The target is a YCII-related domain-containing protein from Russulaceae.

Target sequence: MATTSTPNTKHTFAVWAPDYTDPEAAQRRLAIRAEHLEGIKRLVGEGFIKYGGPVADPESKILNGSLLVVEAESAAAARAVLEKDPYWANNVWDKENLEVRSIDVGVNVR

Starting antibody Fv, numbered sequentially along each chain: VH: EVQLQESGPGLVKPGGSLSLSCAASGFTFSHYYMSWVRQTPERGLEWVAYIYQLGLVDYAPSTVKGRFTVSRDNAKNTLYLQMNSLTSEDTAVYYCAASSPFNDTIFDYWGQGTLVTVSS VL: DIQMTQSPASLSASVGDRVTITCRASENIYNFLAWYQQKPGKSPKLLVYNARNLSEGVPSRFSGSGSGTDFSLTISSLQPEDFATYYCQHYDGYGFTFGSGTKLEIK

The two are predicted to dock like this:
Amino acid sequence: MATTSTPNTKHTFAVWAPDYTDPEAAQRRLAIRAEHLEGIKRLVGEGFIKYGGPVADPESKILNGSLLVVEAESAAAARAVLEKDPYWANNVWDKENLEVRSIDVGVNVR
Amino acid sequence: EVQLQESGPGLVKPGGSLSLSCAASGFTFSHYYMSWVRQTPERGLEWVAYIYQLGLVDYAPSTVKGRFTVSRDNAKNTLYLQMNSLTSEDTAVYYCAASSPFNDTIFDYWGQGTLVTVSS
Amino acid sequence: DIQMTQSPASLSASVGDRVTITCRASENIYNFLAWYQQKPGKSPKLLVYNARNLSEGVPSRFSGSGSGTDFSLTISSLQPEDFATYYCQHYDGYGFTFGSGTKLEIK
């Protein structure tokens, strides 16, 4: 049987946060980016975000999503933090397709 | 080899207008965000504007009083700056700069700079 | 608005010296700080981003450190080509702010 975690035990999650695909989505992302960045800086400083960056269309390099690695007590707790992000509130991140998946540290390939 | 090369006439009287351009080569221009940054000995480096891939522009508040317009032509790999109603405070070396959309908090590439002098 | 204070304004040093220059932010900027080098008559060149990551092609004698409000750029063994002015920079989502610069001169 796996060792039970304490109430404050943190786990690592991968977050796939694709943007909506309507023609105005990229403009909405740019319009709210400053507020998003303020939140991201705080979450990095608090230790919630361990890695992250934008995702883009490979041909145009226009941004269309976010990929994050976060630390939280549960997937639900991680999701609750993400749903406070300006990208969630302003319909940048697709609310139907945001994914939070448990991960563990694997091989660090250089 | 990445190259950014500013152009421009260099001298204009107060109240006048000036257009600058920046020719880019050695990278895929349409993938990058572009900026104008200016420099004086007294004020140092000052960001002027940021233009995204499809033409949306963020202007620095100190320069935005309706006097500057930034545009780009992705087919010609060229960035433009139109400056109107110029004053002596606009005298500076003007640089074009490029930022990756994946790390747009810094400037990866810089042009050589062009001196703009606003003087009677 | 965030202000970036660099010190010293100028510094004299000899080839081979270890040199440290500093940048202080008026509020917590976490690790979101960059360093640029500018040689006389040339444009700035990115050295360090996110406080400690060396840009491609930057010699390993350069290193960045710090977080929060206090940041440093260190050159471990000064070379003749390192005499330049160094600027720190932050982007707060609304605009770019540069420090006033540190001019590094040959002693």

All structures and outcomes below were predicted by a structural model and, though plausible, have not been checked by experiment.

The first variant swapped Y to D at VL position 91, where the tyrosine had rested against target R33 and L37. It scored above the starting design and became the baseline. The aspartate formed a salt bridge with R33 and a backbone hydrogen bond to target K41. Pairing with the arginine's positive charge was probably worth more than the ring's packing.

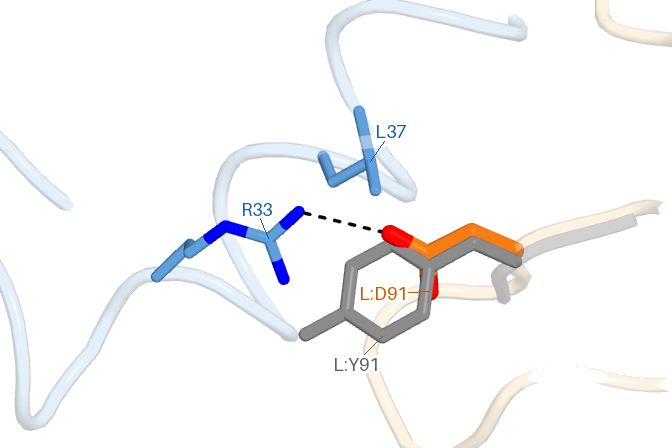
Y to D at VL 91 is shown beside target R33 and L37, with the old side chain gray, the new one orange and target residues blue. Dashes in these pictures mark polar contacts in a single prediction; the description keeps to bonds found in a majority of the models.

Next came Y to R at VH 33, P to T at VH 101 and F to Y at VL 32. The tyrosine had grazed target L30 and L63, the proline had packed against L63, and the phenylalanine had lain against target K41 and V44. This variant scored far below the baseline. The model could not place it reliably on the target, so no contacts could explain the drop.

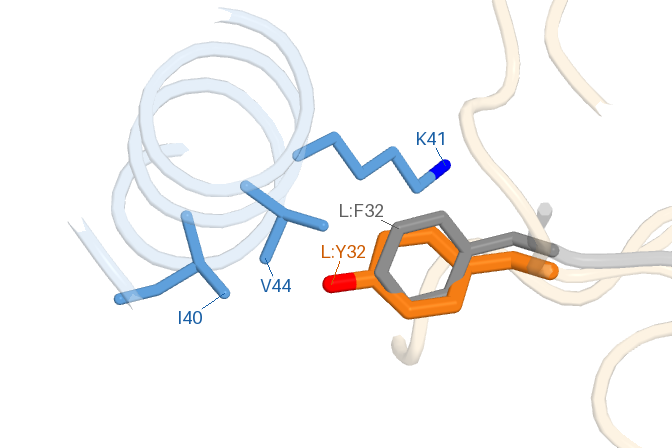
F to Y at VL 32 is overlaid on the earlier design's pose, near target I40, K41 and V44.

H to S at VH 31 was tested alone. The histidine had hydrogen-bonded to the backbone of target E59 and packed against S60 and K61. The swap scored far below the baseline. Serine kept only the K61 contact, and VH F102 lost its own contact with K61. The shorter side chain probably could not reach across this target loop, and its neighbor seemed to suffer too.

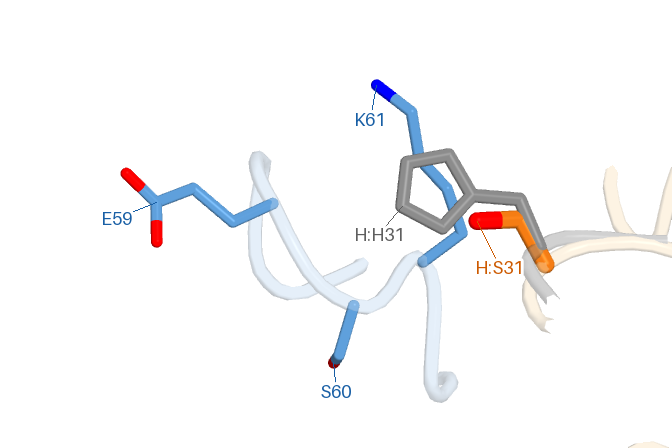
H to S at VH 31 appears with target E59, S60 and K61.

Another variant swapped Y to W at VH 33, F to W at VL 32 and D to W at VL 91. The old residues had, respectively, brushed target L30 and L63, covered K41 and V44, and bonded with R33 and K41. Together the swaps scored far below the baseline, with no trustworthy pose. Tryptophan cannot form a salt bridge, and the large rings may have crowded the interface, but these effects could not be separated.

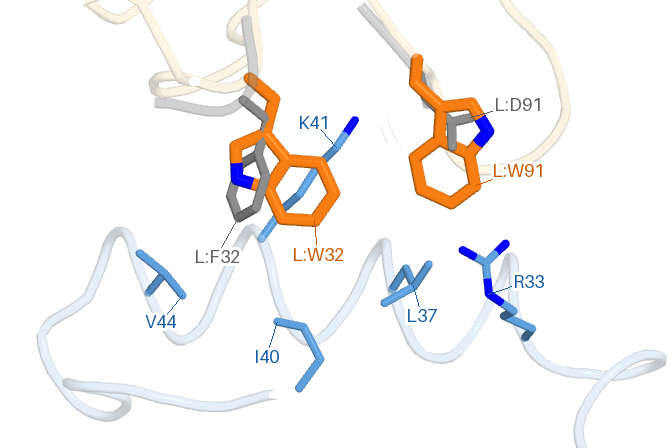
D to W at VL 91 and F to W at VL 32 are shown with target R33, L37, I40, K41 and V44.

L to H at VH 56 replaced a leucine that packed against target L30. The variant scored about level with the baseline, which stayed in place. Histidine made the same contact, suggesting that either a branched side chain or a small ring could cover this spot.

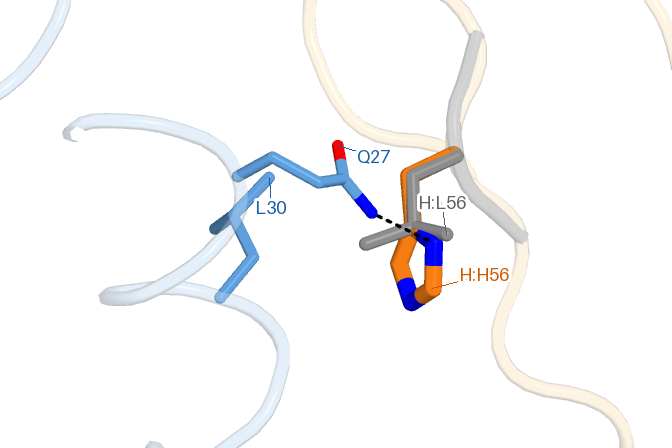
L to H at VH 56 is seen near target Q27 and L30.

The following variant combined Y to R at VH 52, F to T at VL 32 and Y to Q at VL 94. These rings had packed against target L30, against K41 and V44, and against A34, respectively. It scored far below the baseline, and its placement was uncertain. Putting polar side chains over largely nonpolar patches may have been costly, though no swap could be singled out.

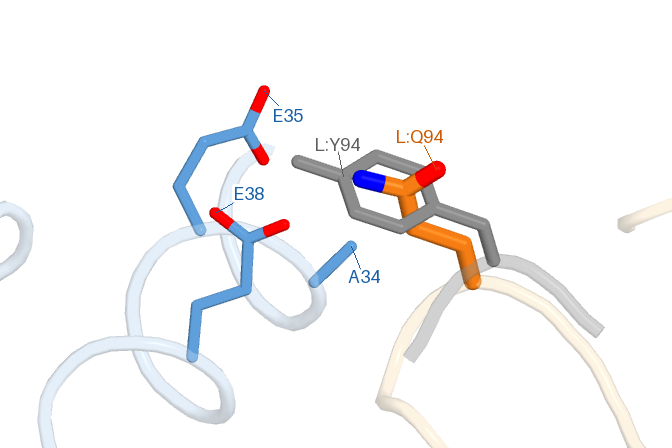
Y to Q at VL 94 is superimposed on the earlier pose, with target A34, E35 and E38.

L to H at VH 56 then returned, alongside F to Y at VH 102 and N to I at VL 31. The leucine had contacted target L30, the phenylalanine had spanned target P54, V55, A56 and K61, and the asparagine had only skimmed target V44. Scoring above the baseline, this variant replaced it, and all three swaps were carried forward.

VH H56 still met L30, VH Y102 kept P54, A56 and K61, and VL I31 now packed against V44, although VH P101 loosened from target L63. Isoleucine is a natural hydrophobic partner for valine, which may have helped. Since the histidine had been neutral alone, the gain probably came from one or both of the other swaps.

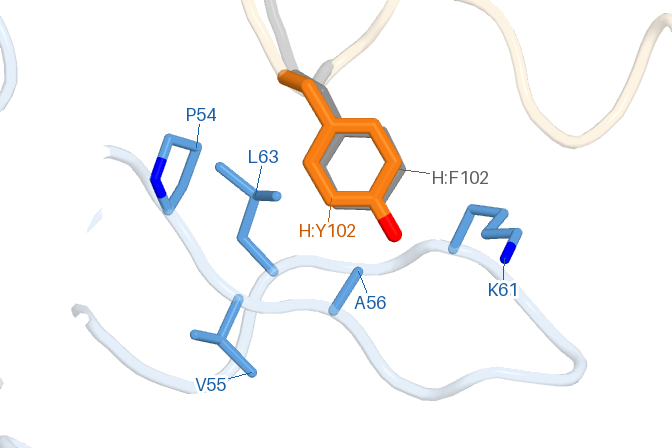
F to Y at VH 102 is shown among target P54, V55, A56, K61 and L63.

The next swaps were Q to N at VH 53, Y to L at VH 102, A to F at VL 51 and Y to T at VL 94. The glutamine had hydrogen-bonded to the backbone of target K61 and touched I62. The VH tyrosine had covered target P54, A56 and K61, the alanine had no stable contact, and the VL tyrosine had met target A34. The combination scored far below the baseline.

VH N53 kept the hydrogen bond but lost I62, and VH L102 retained only P54. VL T94 merely grazed A34, VL F51 found no steady partner, and VH H56 lost target L30. The smaller side chains apparently thinned the packing in several places at once.

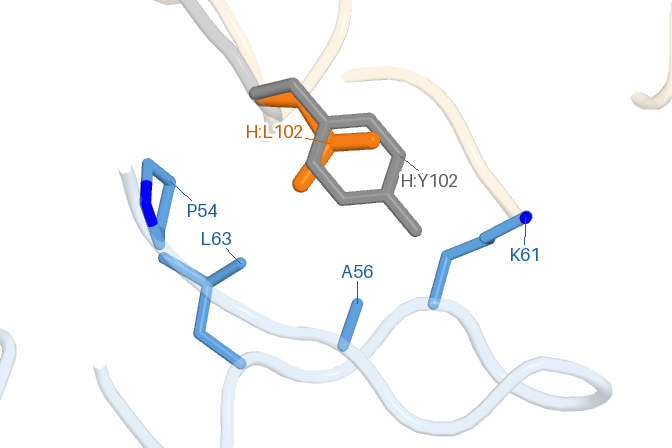
Y to L at VH 102 appears with target P54, A56, K61 and L63.

Q to D at VH 53 was paired with P to I at VH 101 and F to D at VL 32. The glutamine had engaged target K61 and I62, the proline had lightly touched P54, K61 and L63, and the phenylalanine had covered K41 and V44. The result scored far below the baseline and had no dependable pose. Nearby target lysines did not ensure success for aspartates, perhaps because the old residues had also supplied nonpolar packing.

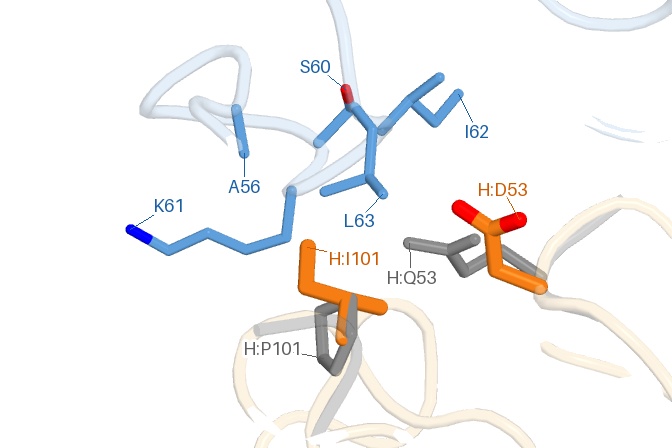
Q to D at VH 53 and P to I at VH 101 are overlaid on the earlier pose, beside target A56, S60, K61, I62 and L63.

F to W at VL 96 altered a residue with no steady target contact. It scored roughly even with the baseline and was set aside. The larger ring just reached target R33, apparently too lightly to matter.

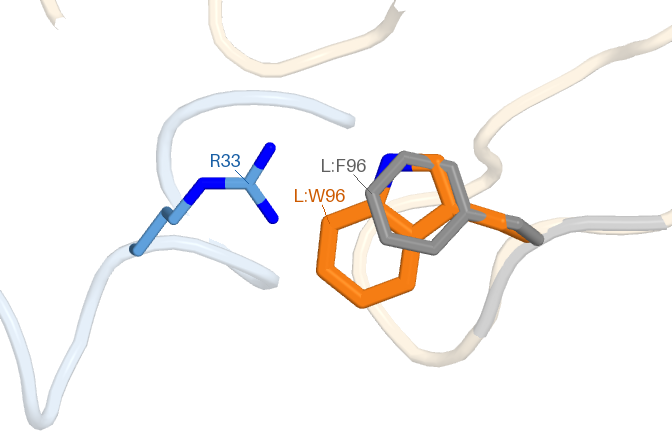
F to W at VL 96 is shown with target R33.

P to W at VH 101 replaced the proline that brushed target P54, K61 and L63. This lone swap scored far below the baseline, and the model settled on no reliable arrangement. Light contact evidently did not mean freedom to change. Tryptophan may have been too bulky, or the proline's rigid backbone may have shaped CDR-H3.

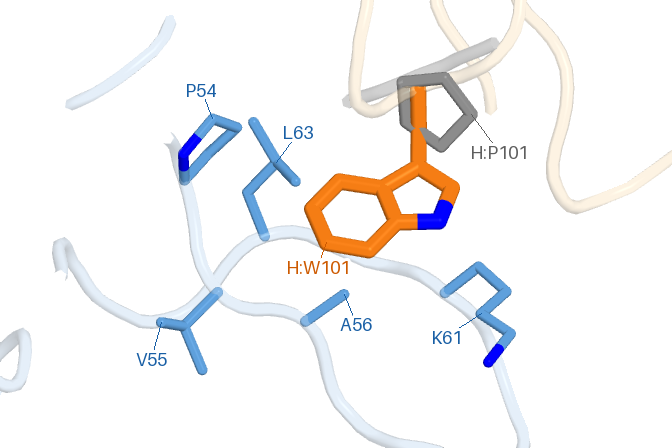
P to W at VH 101 is laid over the earlier pose, among target P54, V55, A56, K61 and L63.

A variant confined to VL swapped Y to L at position 30, G to D at position 93 and Y to R at position 94. VL Y30 had lain across target K41, R42 and G45, the glycine had skimmed R33, A34, L37 and K41, and VL Y94 had met A34. It scored far below the baseline, without a credible pose. Losing the rings or adding a side chain so near the target helix could each have contributed.

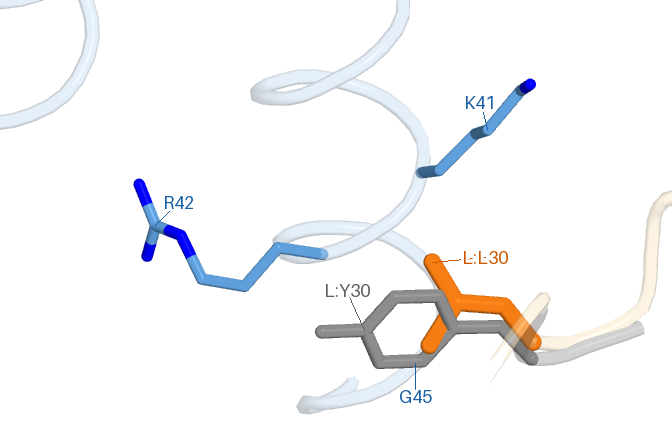
Y to L at VL 30 is overlaid on the earlier pose, near target K41, R42 and G45.

H to L at VH 56 was then joined by I to L at VL 29, S to A at VL 55 and F to W at VL 96. Of the old residues, only the histidine had a steady contact, with target L30. This set scored above the baseline and was carried forward whole.

The restored leucine packed against L30, VL W96 grazed target R33, and VL L29 and A55 made no lasting contact. Elsewhere, VH P101 regained its packing against target L63. Subtle loop adjustments may have helped, but the contacts did not reveal which swap mattered.

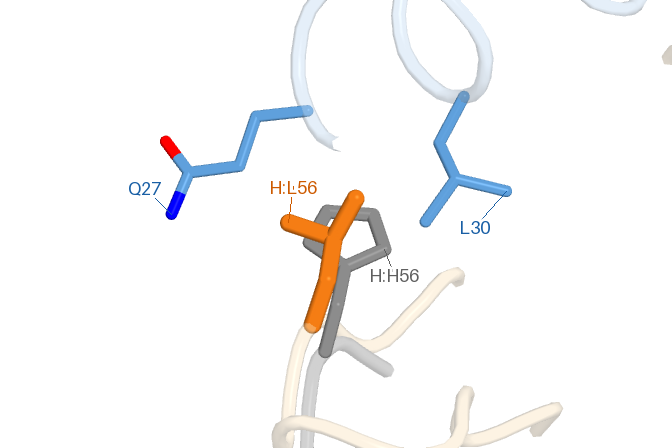
H to L at VH 56 appears beside target Q27 and L30.

H to S at VH 31 reappeared with D to I at VL 91, D to S at VL 92 and Y to A at VL 94. The histidine had held target E59 through K61, and VL D91 had bonded with R33 and K41. VL D92 had brushed target L37 and K41, while the tyrosine had covered A34. The variant scored far below the baseline and could not be positioned with confidence. VH S31 had already been costly alone, and removing the salt bridge plausibly added to the damage.

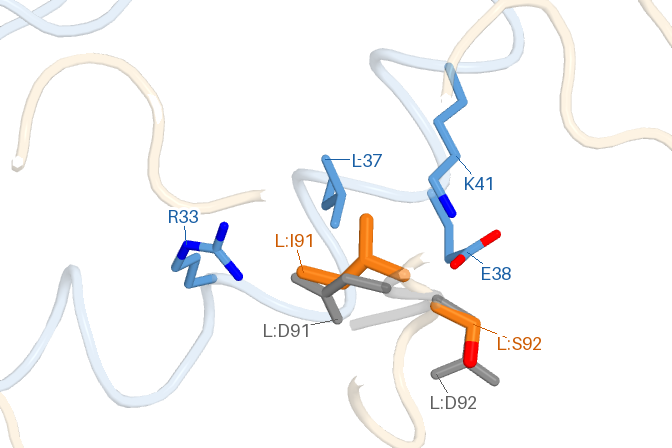
D to I at VL 91 and D to S at VL 92 are shown with target R33, L37, E38 and K41.

Another combination was H to W at VH 31, D to E at VH 104 and Y to N at VL 30. The histidine had contacted target E59 through K61, the aspartate had formed a salt bridge with R33, and the tyrosine had covered K41, R42 and G45. It scored far below the baseline, with no well-defined pose. Glutamate preserved the charge, but whether its extra length was tolerated could not be judged amid the other swaps.

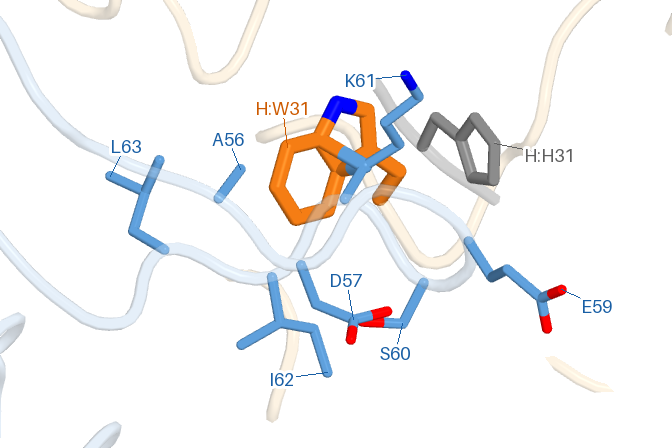
H to W at VH 31 is seen with target A56, D57, E59, S60, K61, I62 and L63.

H to G at VH 31 came with T to W at VH 105, I to F at VL 31 and Y to K at VL 94. The histidine had engaged target E59 through K61, while the others had packed against target L37, V44 and A34, respectively. These swaps scored far below the baseline.

VH G31 lost the hydrogen bond and only skimmed target S60 and K61, and VH Y102 lost K61, echoing the lone serine swap. VH W105 left L37 and grazed R33, VL F31 only brushed V44 and G45, and VL K94 had no steady partner. The bigger rings seemed to fit less closely than the residues they replaced.

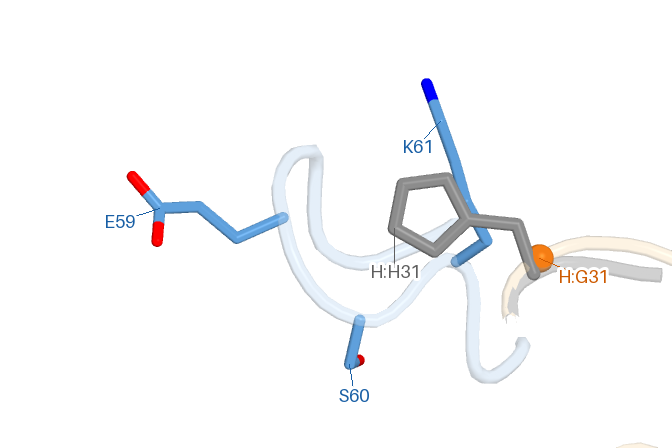
H to G at VH 31 is shown beside target E59, S60 and K61.

The best design was the baseline established by the thirteenth variant. It scored far above the start and had a confidently predicted interface. It retained F to Y at VH 102 and, in VL, I to L at 29, N to I at 31, S to A at 55, Y to D at 91 and F to W at 96.

Final sequences: VH: EVQLQESGPGLVKPGGSLSLSCAASGFTFSHYYMSWVRQTPERGLEWVAYIYQLGLVDYAPSTVKGRFTVSRDNAKNTLYLQMNSLTSEDTAVYYCAASSPYNDTIFDYWGQGTLVTVSS VL: DIQMTQSPASLSASVGDRVTITCRASENLYIFLAWYQQKPGKSPKLLVYNARNLAEGVPSRFSGSGSGTDFSLTISSLQPEDFATYYCQHDDGYGWTFGSGTKLEIK

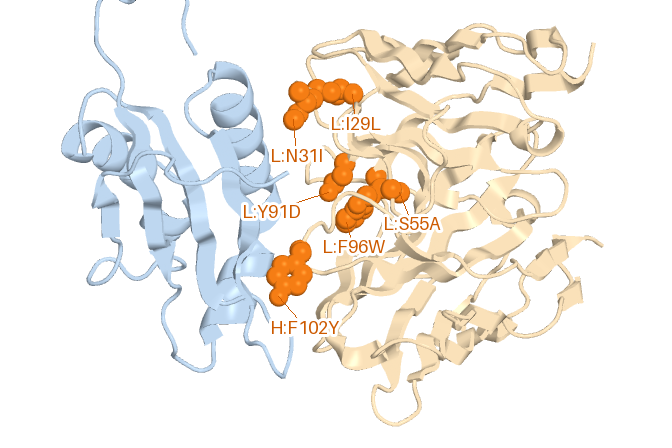
The whole final complex is shown with the target pale blue, the binder pale orange and side chains differing from the start as orange spheres.

Overall, the predictions favored acidic partners for target R33, supplied by VL D91 and VH D104, and hydrogen bonds to target K41 from VL H90 and the backbone of VL D91. Around those bonds, the helical face suited close packing: aromatic VL Y30 and F32 around K41, VL Y94 on A34, hydrophobic VL I31 on V44 and compact VH T105 on L37. Target L30 took VH Y52, with either leucine or histidine at VH 56.

Along the target's strand and loop, the predictions favored histidine at VH 31 for the E59 backbone, glutamine at VH 53 for the K61 backbone, VH L54 against I62, proline at VH 101 by L63, and an aromatic ring at VH 102 over P54 and A56.

The clearest swaps to avoid were serine at VH 31 and tryptophan at VH 101, each damaging alone. Replacing the contacting rings with smaller or charged residues also accompanied large predicted losses, although that evidence came from swaps made in combination.